# Reshaping a nanobody against RimM

The target is ribosome maturation factor RimM from Gammaproteobacteria: MAGTAPHRHVVLGRVHGLFGVRGWVKVYSYTRPAEAILDYDRWWIGNEGARRCYQVVDGRVQGKTLVARLADDDGQPLPDRDAAVELLDLDIAVERADMPDPEPGEYYWFDLIGLKVVTVDDIDLGQVKAMMETGANDVLVVQGDRERLIPLVVDEYVMSVDLEAGVMTVDWDPDF

The starting nanobody, numbered sequentially along its chain: EVQLVESGGGLVQAGGSLRLSCVASGITIDNDIMAWYRQPPGNERDWVATIYRDLTLYADSVKGRFTVSRDNAKNTLYLQMNSLEPEDTATYYCWDQDNNIWGQGTLVTVSS

Predicted starting complex, target first:
């Protein structure tokens, strides 16, 4: 890396609470499945611009929540509950480069947000503003002249995604 | 402290109605993607409905019977449940997707 290159961090969770007295934390995970956040051995914890690197030295599912034991970048475990208190309510992020490539036809939400959305007839519908989780399909919130809800169903409604060009092509009636 | 608190659950006969409320404190939910989920006894949590601004989506099993809405002045999410069936028996949870915060749940029991 020549000079300072930007490292893209992706927020995958949040420190939700303390667990026990030895610096274990409770983790609120945004990943699917929720425990997938534990597959990363390094977490960047903090608000954007102020994150510090921690090693995940142990972790498990505890009832309906996740718990993790953290160590600093030198491998020294957090010594007590007071050190863990400083992490409460901070974001947990990983480097984008550490994330595995998704399966074909699957996409990370953060890769989709911001893409330009066009129909198969080259009608511009705007940009992906957000993603909705539902029980059946994830749903794209597309913001253009109005907001549209387009199911993320590859080869039915989402015909292609070109992440390099920043364009998603959908089979969608622009009047619907 | 940020929390979501559901209320309005209870025992109701089949064909009846209930209105659930979810009051948010410590955050404003008016531009958040908000959802209702339910967990039938001994089963996984199932999606029920989602609202974003004035856009709504419903699970097929509740479409036409349930209505999700919000009152931004009261910082409250609602679920109006009509034509209730025994299969609607579950603990109902509200969820703020933007903040990934769940409520504690409110139990709905529909007797035949």
């Amino acid at each position: 890396m020549a000079g300072t290159a930007p490292h893209r961090h992706v927020v995958l969770g949040r420190v939700h609470g303390l667990f026990g007295v030895r610096g274990w934390v409770k983790v609120y995970s945004y990943t699917r499945p929720a425990e997938a956040i534990l597959d990363y051995d390094r977490w960047w914890i903090g608000n954007e611009g102020a994150r510090r690197c921690y090693q995940v030295v142990d972790g498990r599912v505890q009832g309906k929540t996740l718990v993790a034991r953290l160590a600093d970048d030198d491998g020294q475990p957090l010594p007590d509950r007071d050190a863990a208190v400083e992490l409460l309510d901070l974001d947990i992020a990983v480097e984008r480069a550490d994330m595995p490539d998704p399966e074909p036809g699957e996409y990370y939400w953060f890769d989709l947000i911001g893409l330009k959305v066009v129909t198969v007839d080259d009608i511009d519908l705007g940009q992906v503003k957000a993603m909705m989780e539902t029980g059946a399909n994830d749903v794209l919130v597309v913001q253009g002249d109005r907001e549209r809800l387009i199911p993320l169903v590859v080869d039915e409604y989402v015909m292609s995604v070109d992440l390099e060009a920043g364009v998603m092509t959908v089979d969608w009636d622009p009047d619907f | 402290e940020v929390q979501l608190v559901e209320s309005g659950g209870g025992l109701v006969q089949a064909g009846g109605s209930l209105r659930l409320s979810c009051v948010a404190s410590g955050i404003t939910i008016d531009n958040d993607i908000m959802a209702w989920y339910r967990q039938p006894p001994g089963n996984e949590r199932d999606w029920v409905a989602t609202i974003y601004r004035d856009l709504t989506l419903y699970a097929d099993s509740v479409k036409g019977r349930f209505t999700v809405s919000r009152d931004n002045a009261k910082n409250t999410l609602y679920l109006q449940m009509n034509s209730l069936e025994p299969e609607d028996t579950a603990t109902y949870y509200c969820w703020d997707q933007d903040n990934n915060i769940w409520g504690q749940g409110t139990l709905v029991t529909v007797s035949s």

Nothing here is measured in a lab: every structure and outcome is a computer prediction.

1. Is the binder improved by I33->L in CDR1 and L55->I in CDR2? It appears not; predicted binding worsens sharply. In the starting design, I33 rests against the target's M132, and L55 against its E147 and L149. The variant cannot be placed reliably. Both substitutions only move a branch in the side chain, so shape may matter at one or both sites.

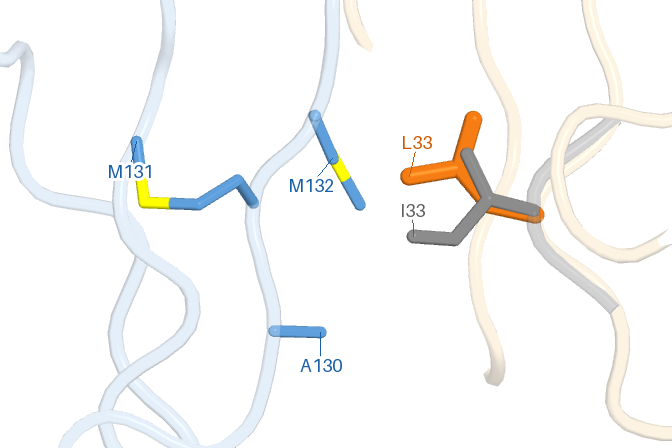
I33->L laid onto the earlier pose, with the old side chain gray, the new one orange and target residues A130, M131 and M132 blue. The close-ups each come from a single predicted structure, whose polar contacts are dashed; the text counts only contacts that most of the models share.

2. Do R53->S in CDR2 and N100->A in CDR3 leave binding intact? Yes, predicted binding is essentially untouched, and the starting design stays. Serine gives up R53's salt bridge to the target's E147, while alanine keeps asparagine's contact with target Y30. R53 also sits near the target's positive K129, so repulsion may offset the bridge's value.

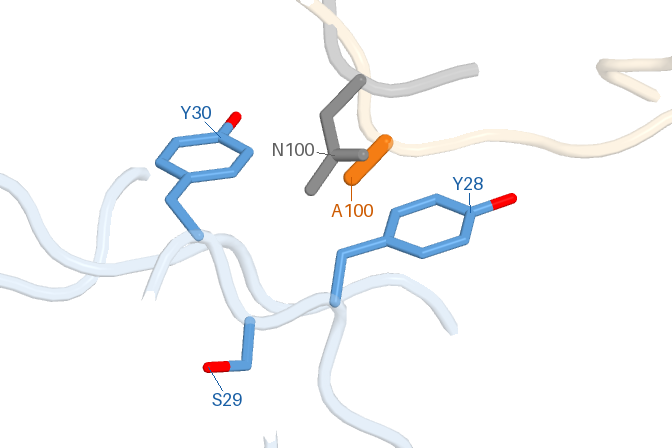
N100->A beside target Y28, S29 and Y30.

3. A variant with Y52->H and L55->V in CDR2 and N99->Q in CDR3 binds about as well as the running best: true or false? False; it is predicted to bind worse. Y52 ordinarily hydrogen-bonds to target K129 and covers M132 and V141, while N99 only grazes R14. Smaller residues at 52 and 55 may cover less surface, but the variant's position is too uncertain to tell.

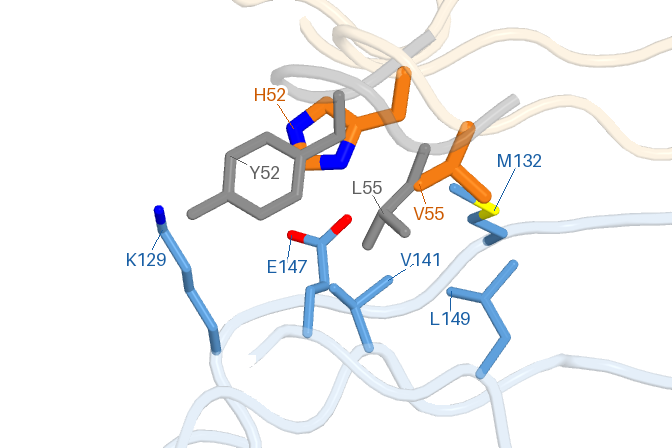
Y52->H and L55->V with target K129, M132, V141, E147 and L149.

4. Do I33->N, R53->H and the CDR3 substitution I101->N improve the binder? It appears not; predicted binding falls steeply, and no dependable pose emerges. I101 has no regular target contact, and R53 already looks replaceable. That makes the polar asparagine at 33, where isoleucine meets the target's greasy M132, a plausible but unproven cause.

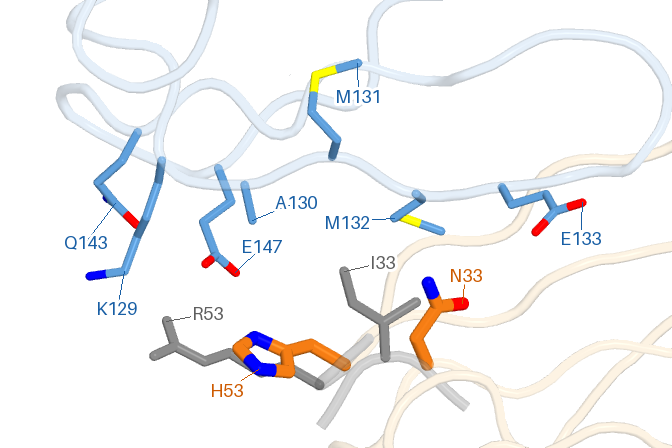
I33->N and R53->H near target K129, M132 and E147.

5. Does binding survive D30->S in CDR1 together with L55->G? No, the model expects it to suffer badly and cannot settle on a pose. D30 has no lasting contact to lose. Glycine removes the side chain that lies against target E147 and L149, and may also loosen CDR2.

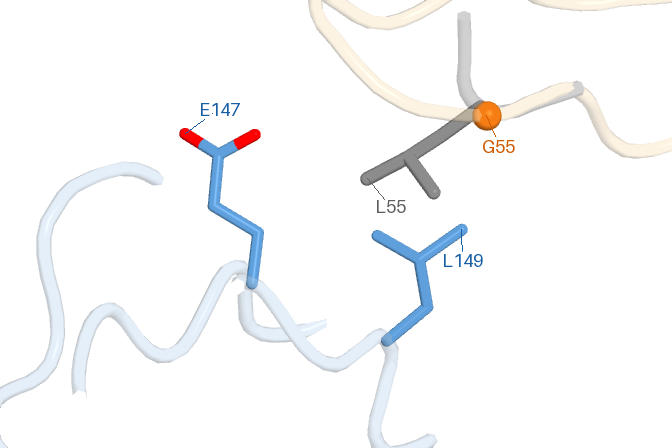
L55->G laid onto the earlier pose, beside target E147 and L149.

6. The variant with R53->E and N100->Y binds about as well as the running best: true or false? False; it is predicted to bind better and becomes the running best. Reversing the charge at 53 creates a salt bridge with target K129, though E147 is now a like-charged neighbor. Y100 keeps the contact with target Y30, offering it an aromatic ring, and the binder's Y52 now leans on K129. Either substitution could account for the gain.

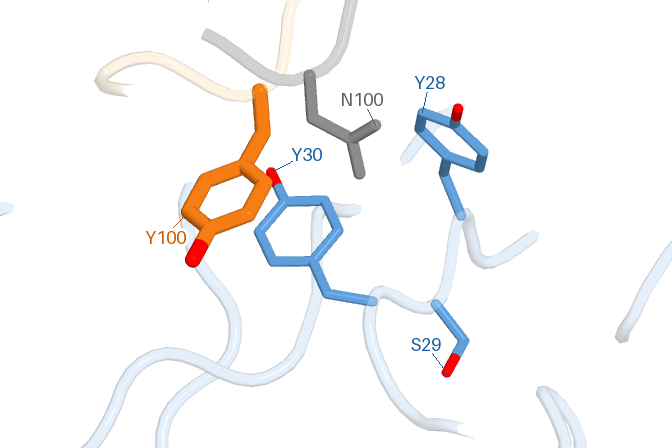
N100->Y beside target Y28, S29 and Y30.

7. Is this new design improved by D30->S and L55->K? It appears not; predicted binding worsens. Position 30 still makes no steady contact. Lysine reaches target E147 and L149 but loses the contact that leucine has with M132 in this design, and the binder's Y52 stops pressing on K129. Looser packing around CDR2 may be the cost.

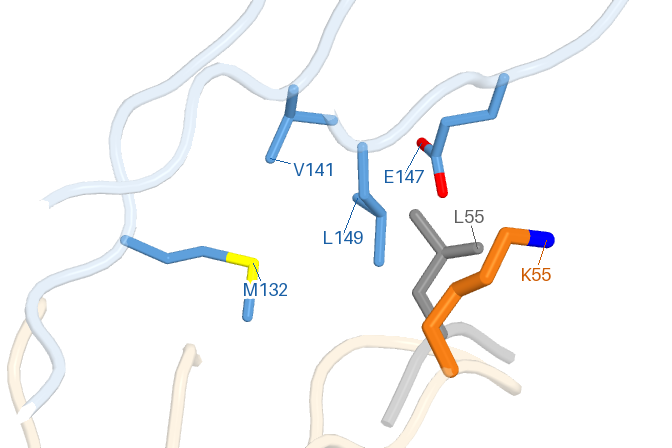
L55->K with target M132, V141, E147 and L149.

8. Do Y52->M and N99->S leave binding intact? No, predicted binding is severely impaired, with no trustworthy pose. In the running best, Y52 spreads across target K129, A130, M132 and V141, whereas N99 just brushes Y30. Flexible methionine may be a poor stand-in for that broad ring.

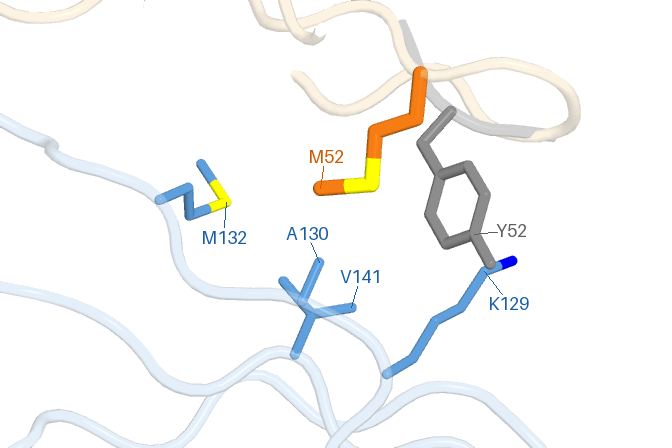
Y52->M with target K129, A130, M132 and V141.

9. With Y52->S and N99->S, the variant roughly matches the running best: true or false? False; it is predicted to bind worse. S52 finds a hydrogen bond to target E147 but abandons the surface tyrosine covers, and S99 loses the faint contact with Y30. The new bond apparently does not repay those losses.

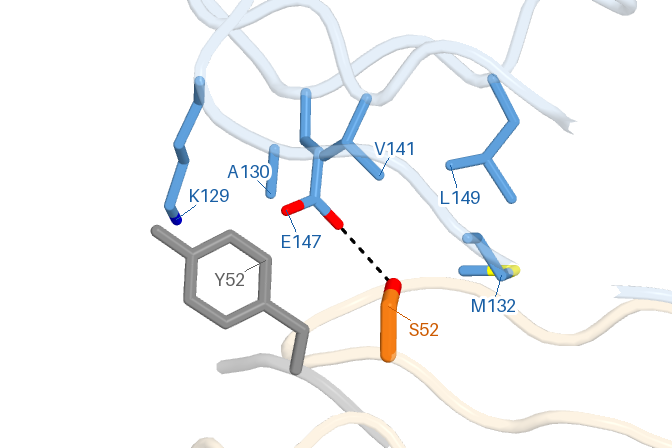
Y52->S with target K129, M132, V141 and E147.

10. Is the binder improved by D30->S, Y52->T and L55->K together? It appears not; predicted binding drops a long way. This replaces both CDR2 side chains that cover the target's M132, V141 and L149 patch. With no reliable pose, the contacts cannot show which substitution is responsible.

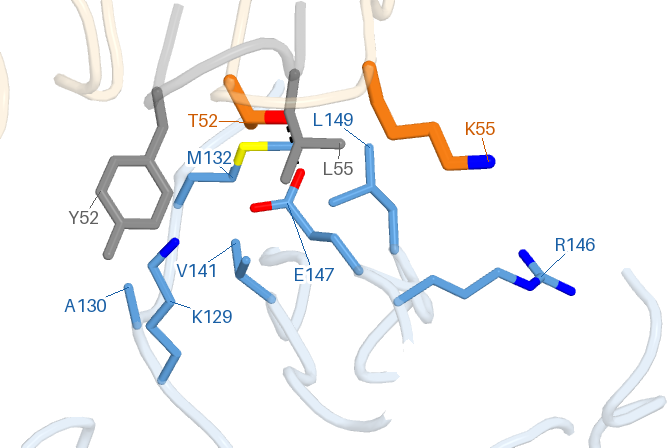
Y52->T and L55->K near target M132, V141, E147 and L149.

11. Does binding withstand E53->W and Y100->E? No, it is predicted to weaken greatly, and the pose becomes uncertain. Tryptophan cannot form E53's salt bridge to target K129, and glutamate puts a charge where a ring meets target Y30. Both features of candidate 6 go at once, so their contributions remain entangled.

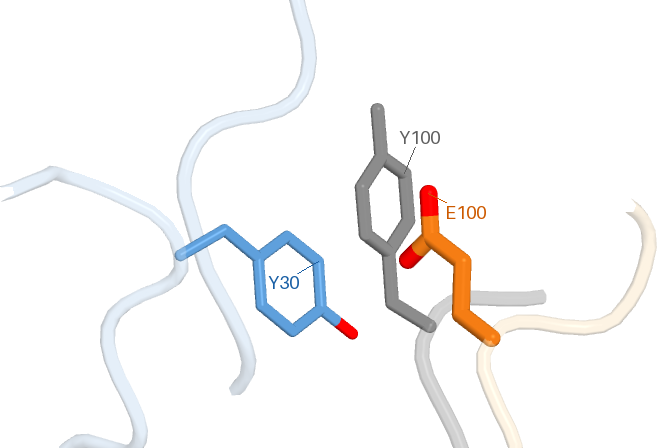
Y100->E beside target Y30.

12. A variant with T50->G, Y52->T and L55->K, all in CDR2, binds about as well as the running best: true or false? False; it is predicted to bind better, and all three carry forward. G50 retains only a trace of threonine's contact with target M132. T52 trades tyrosine's broad packing for a hydrogen bond to E147, and K55 lies along E147 and L149 despite the nearby positive R146. The binder's D54 gains contact with E147 as its L57 eases away from V139 and L149. Candidate 10 shares two of these substitutions, so glycine may let the loop settle differently, although the absence of D30->S could also matter.

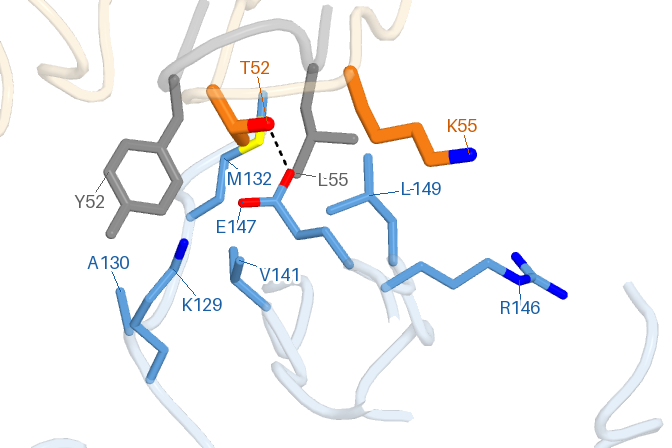
Y52->T and L55->K with target M132, R146, E147 and L149.

13. Do D54->S in CDR2, with Q97->K and Y100->H in CDR3, improve the binder? It appears not; predicted binding worsens. S54 replaces a like-charge pairing with target E147 by an extra hydrogen bond, and H100 keeps tyrosine's contacts with Y28 and Y30 while adding a backbone bond to R14. K97, however, merely rests on target M131, losing glutamine's contact with W109 and its hydrogen bonds to the M131 and E133 backbone. The binder's W95 also leaves E133. Losing Q97 seems the likeliest cause.

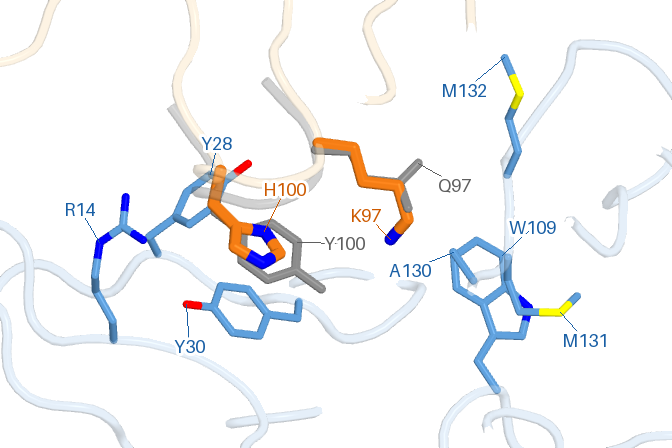
Y100->H and Q97->K with target R14, Y28, Y30, W109 and M131.

14. Do T52->Y, E53->S and Y100->N leave binding intact? No, the prediction is far worse. Y52 regains target K129 and V141 but drops threonine's bond to E147, and S53 forfeits the K129 salt bridge. N100 exchanges packing against target Y28 and Y30 for a hydrogen bond to the S29 backbone. The binder's D54 also loses its packing against E147, so the damage may be spread over several sites.

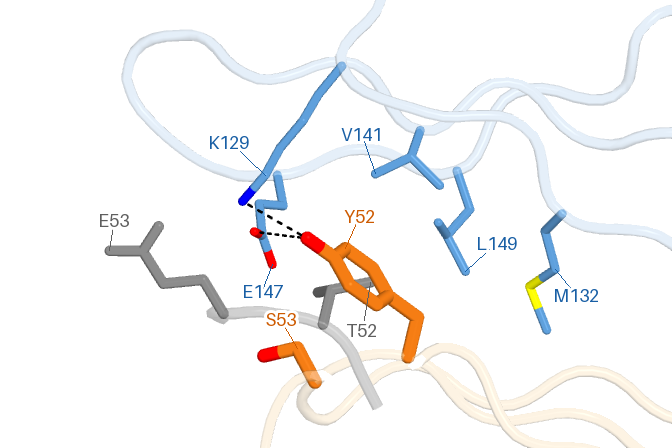
T52->Y and E53->S with target K129, V141 and E147.

15. The variant with D32->H in CDR1 and W95->Y in CDR3 is about equal to the running best: true or false? False; it is predicted to bind better and takes over as the running best. Neither residue at 32 holds a target contact, and Y95 touches target E133 more lightly than tryptophan does. The binder's T52 now reaches M132, but the contacts do not clearly explain the gain.

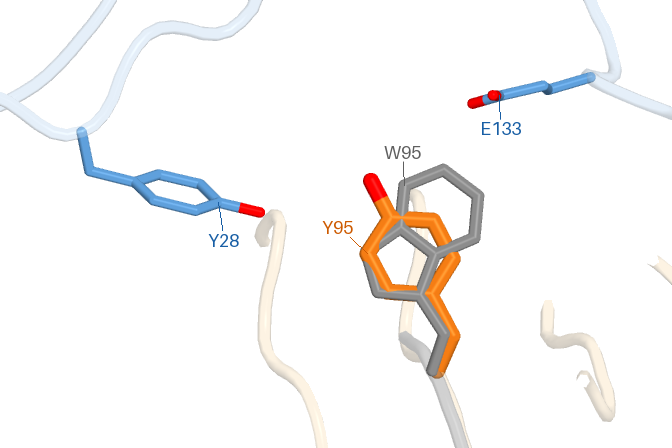
W95->Y with target Y28 and E133.

16. Is the binder improved by I33->L and G50->D? It appears not; predicted binding declines drastically, leaving no credible pose. I33 sits against target M132 and G50 just skims it. Aspartate would bring charge beside that nonpolar side chain, while leucine repeats a substitution from candidate 1. Either could be at fault.

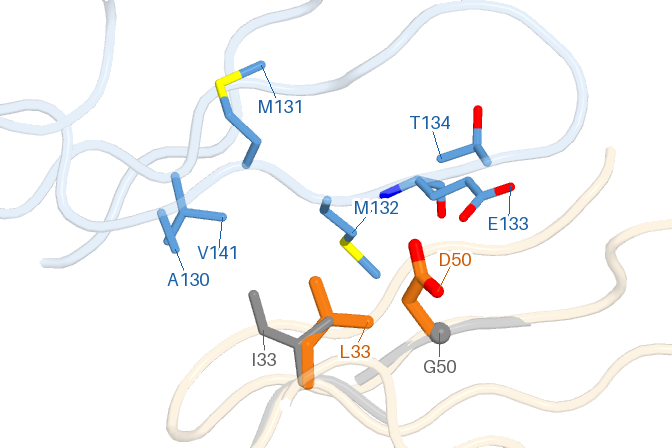
I33->L and G50->D laid onto the earlier pose, near target M131, M132 and E133.

17. Does binding hold up with I51->P and L57->Y in CDR2? No, it is predicted to be much poorer, and the model cannot place the variant. I51 lightly touches target M132, as L57 does M132, T134, V139 and L149. Proline may distort the backbone, and tyrosine may crowd the site.

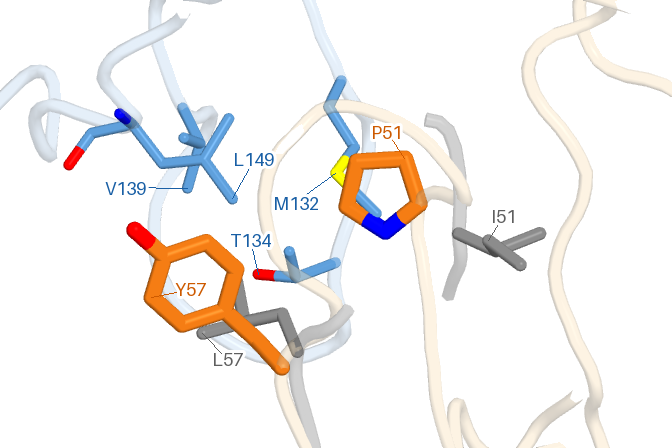
L57->Y and I51->P laid onto the earlier pose, near target M132, T134, V139 and L149.

The best design overall is candidate 15, predicted to bind far better than the start, with a confidently modelled interface. It carries D32->H, T50->G, Y52->T, R53->E, L55->K, W95->Y and N100->Y.

Its sequence is: EVQLVESGGGLVQAGGSLRLSCVASGITIDNHIMAWYRQPPGNERDWVAGITEDKTLYADSVKGRFTVSRDNAKNTLYLQMNSLEPEDTATYYCYDQDNYIWGQGTLVTVSS

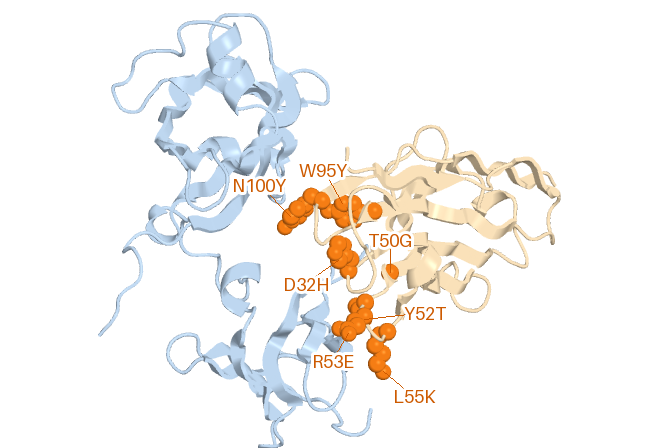
The final complex, with the target pale blue, the binder pale orange and side chains that differ from the start as orange spheres.

The predictions favor a binder that holds the target's M131 to G135 stretch. Nonpolar I33 meets M132, framework W47 covers T134 and G135 and bonds to the E133 backbone, and Q97's amide bonds to the M131 and E133 backbone while lying against W109. At the target's Y28 and Y30, they favor aromatic partners, with Y100 against Y30 and framework W102 hydrogen-bonded to Y28.

In CDR2, they favor an acid at 53 facing target K129 and a side chain at 55 long enough to lie along E147 and L149. Position 52 depends on its neighbors: tyrosine suits the original loop, while threonine bonded to E147 suits the version with G50 and K55.

The predictions argue against replacing I33 or Q97, shortening residue 55, or introducing an acid at 50 or 100 or proline at 51. Every candidate changes several residues, so these preferences are inferences from combinations.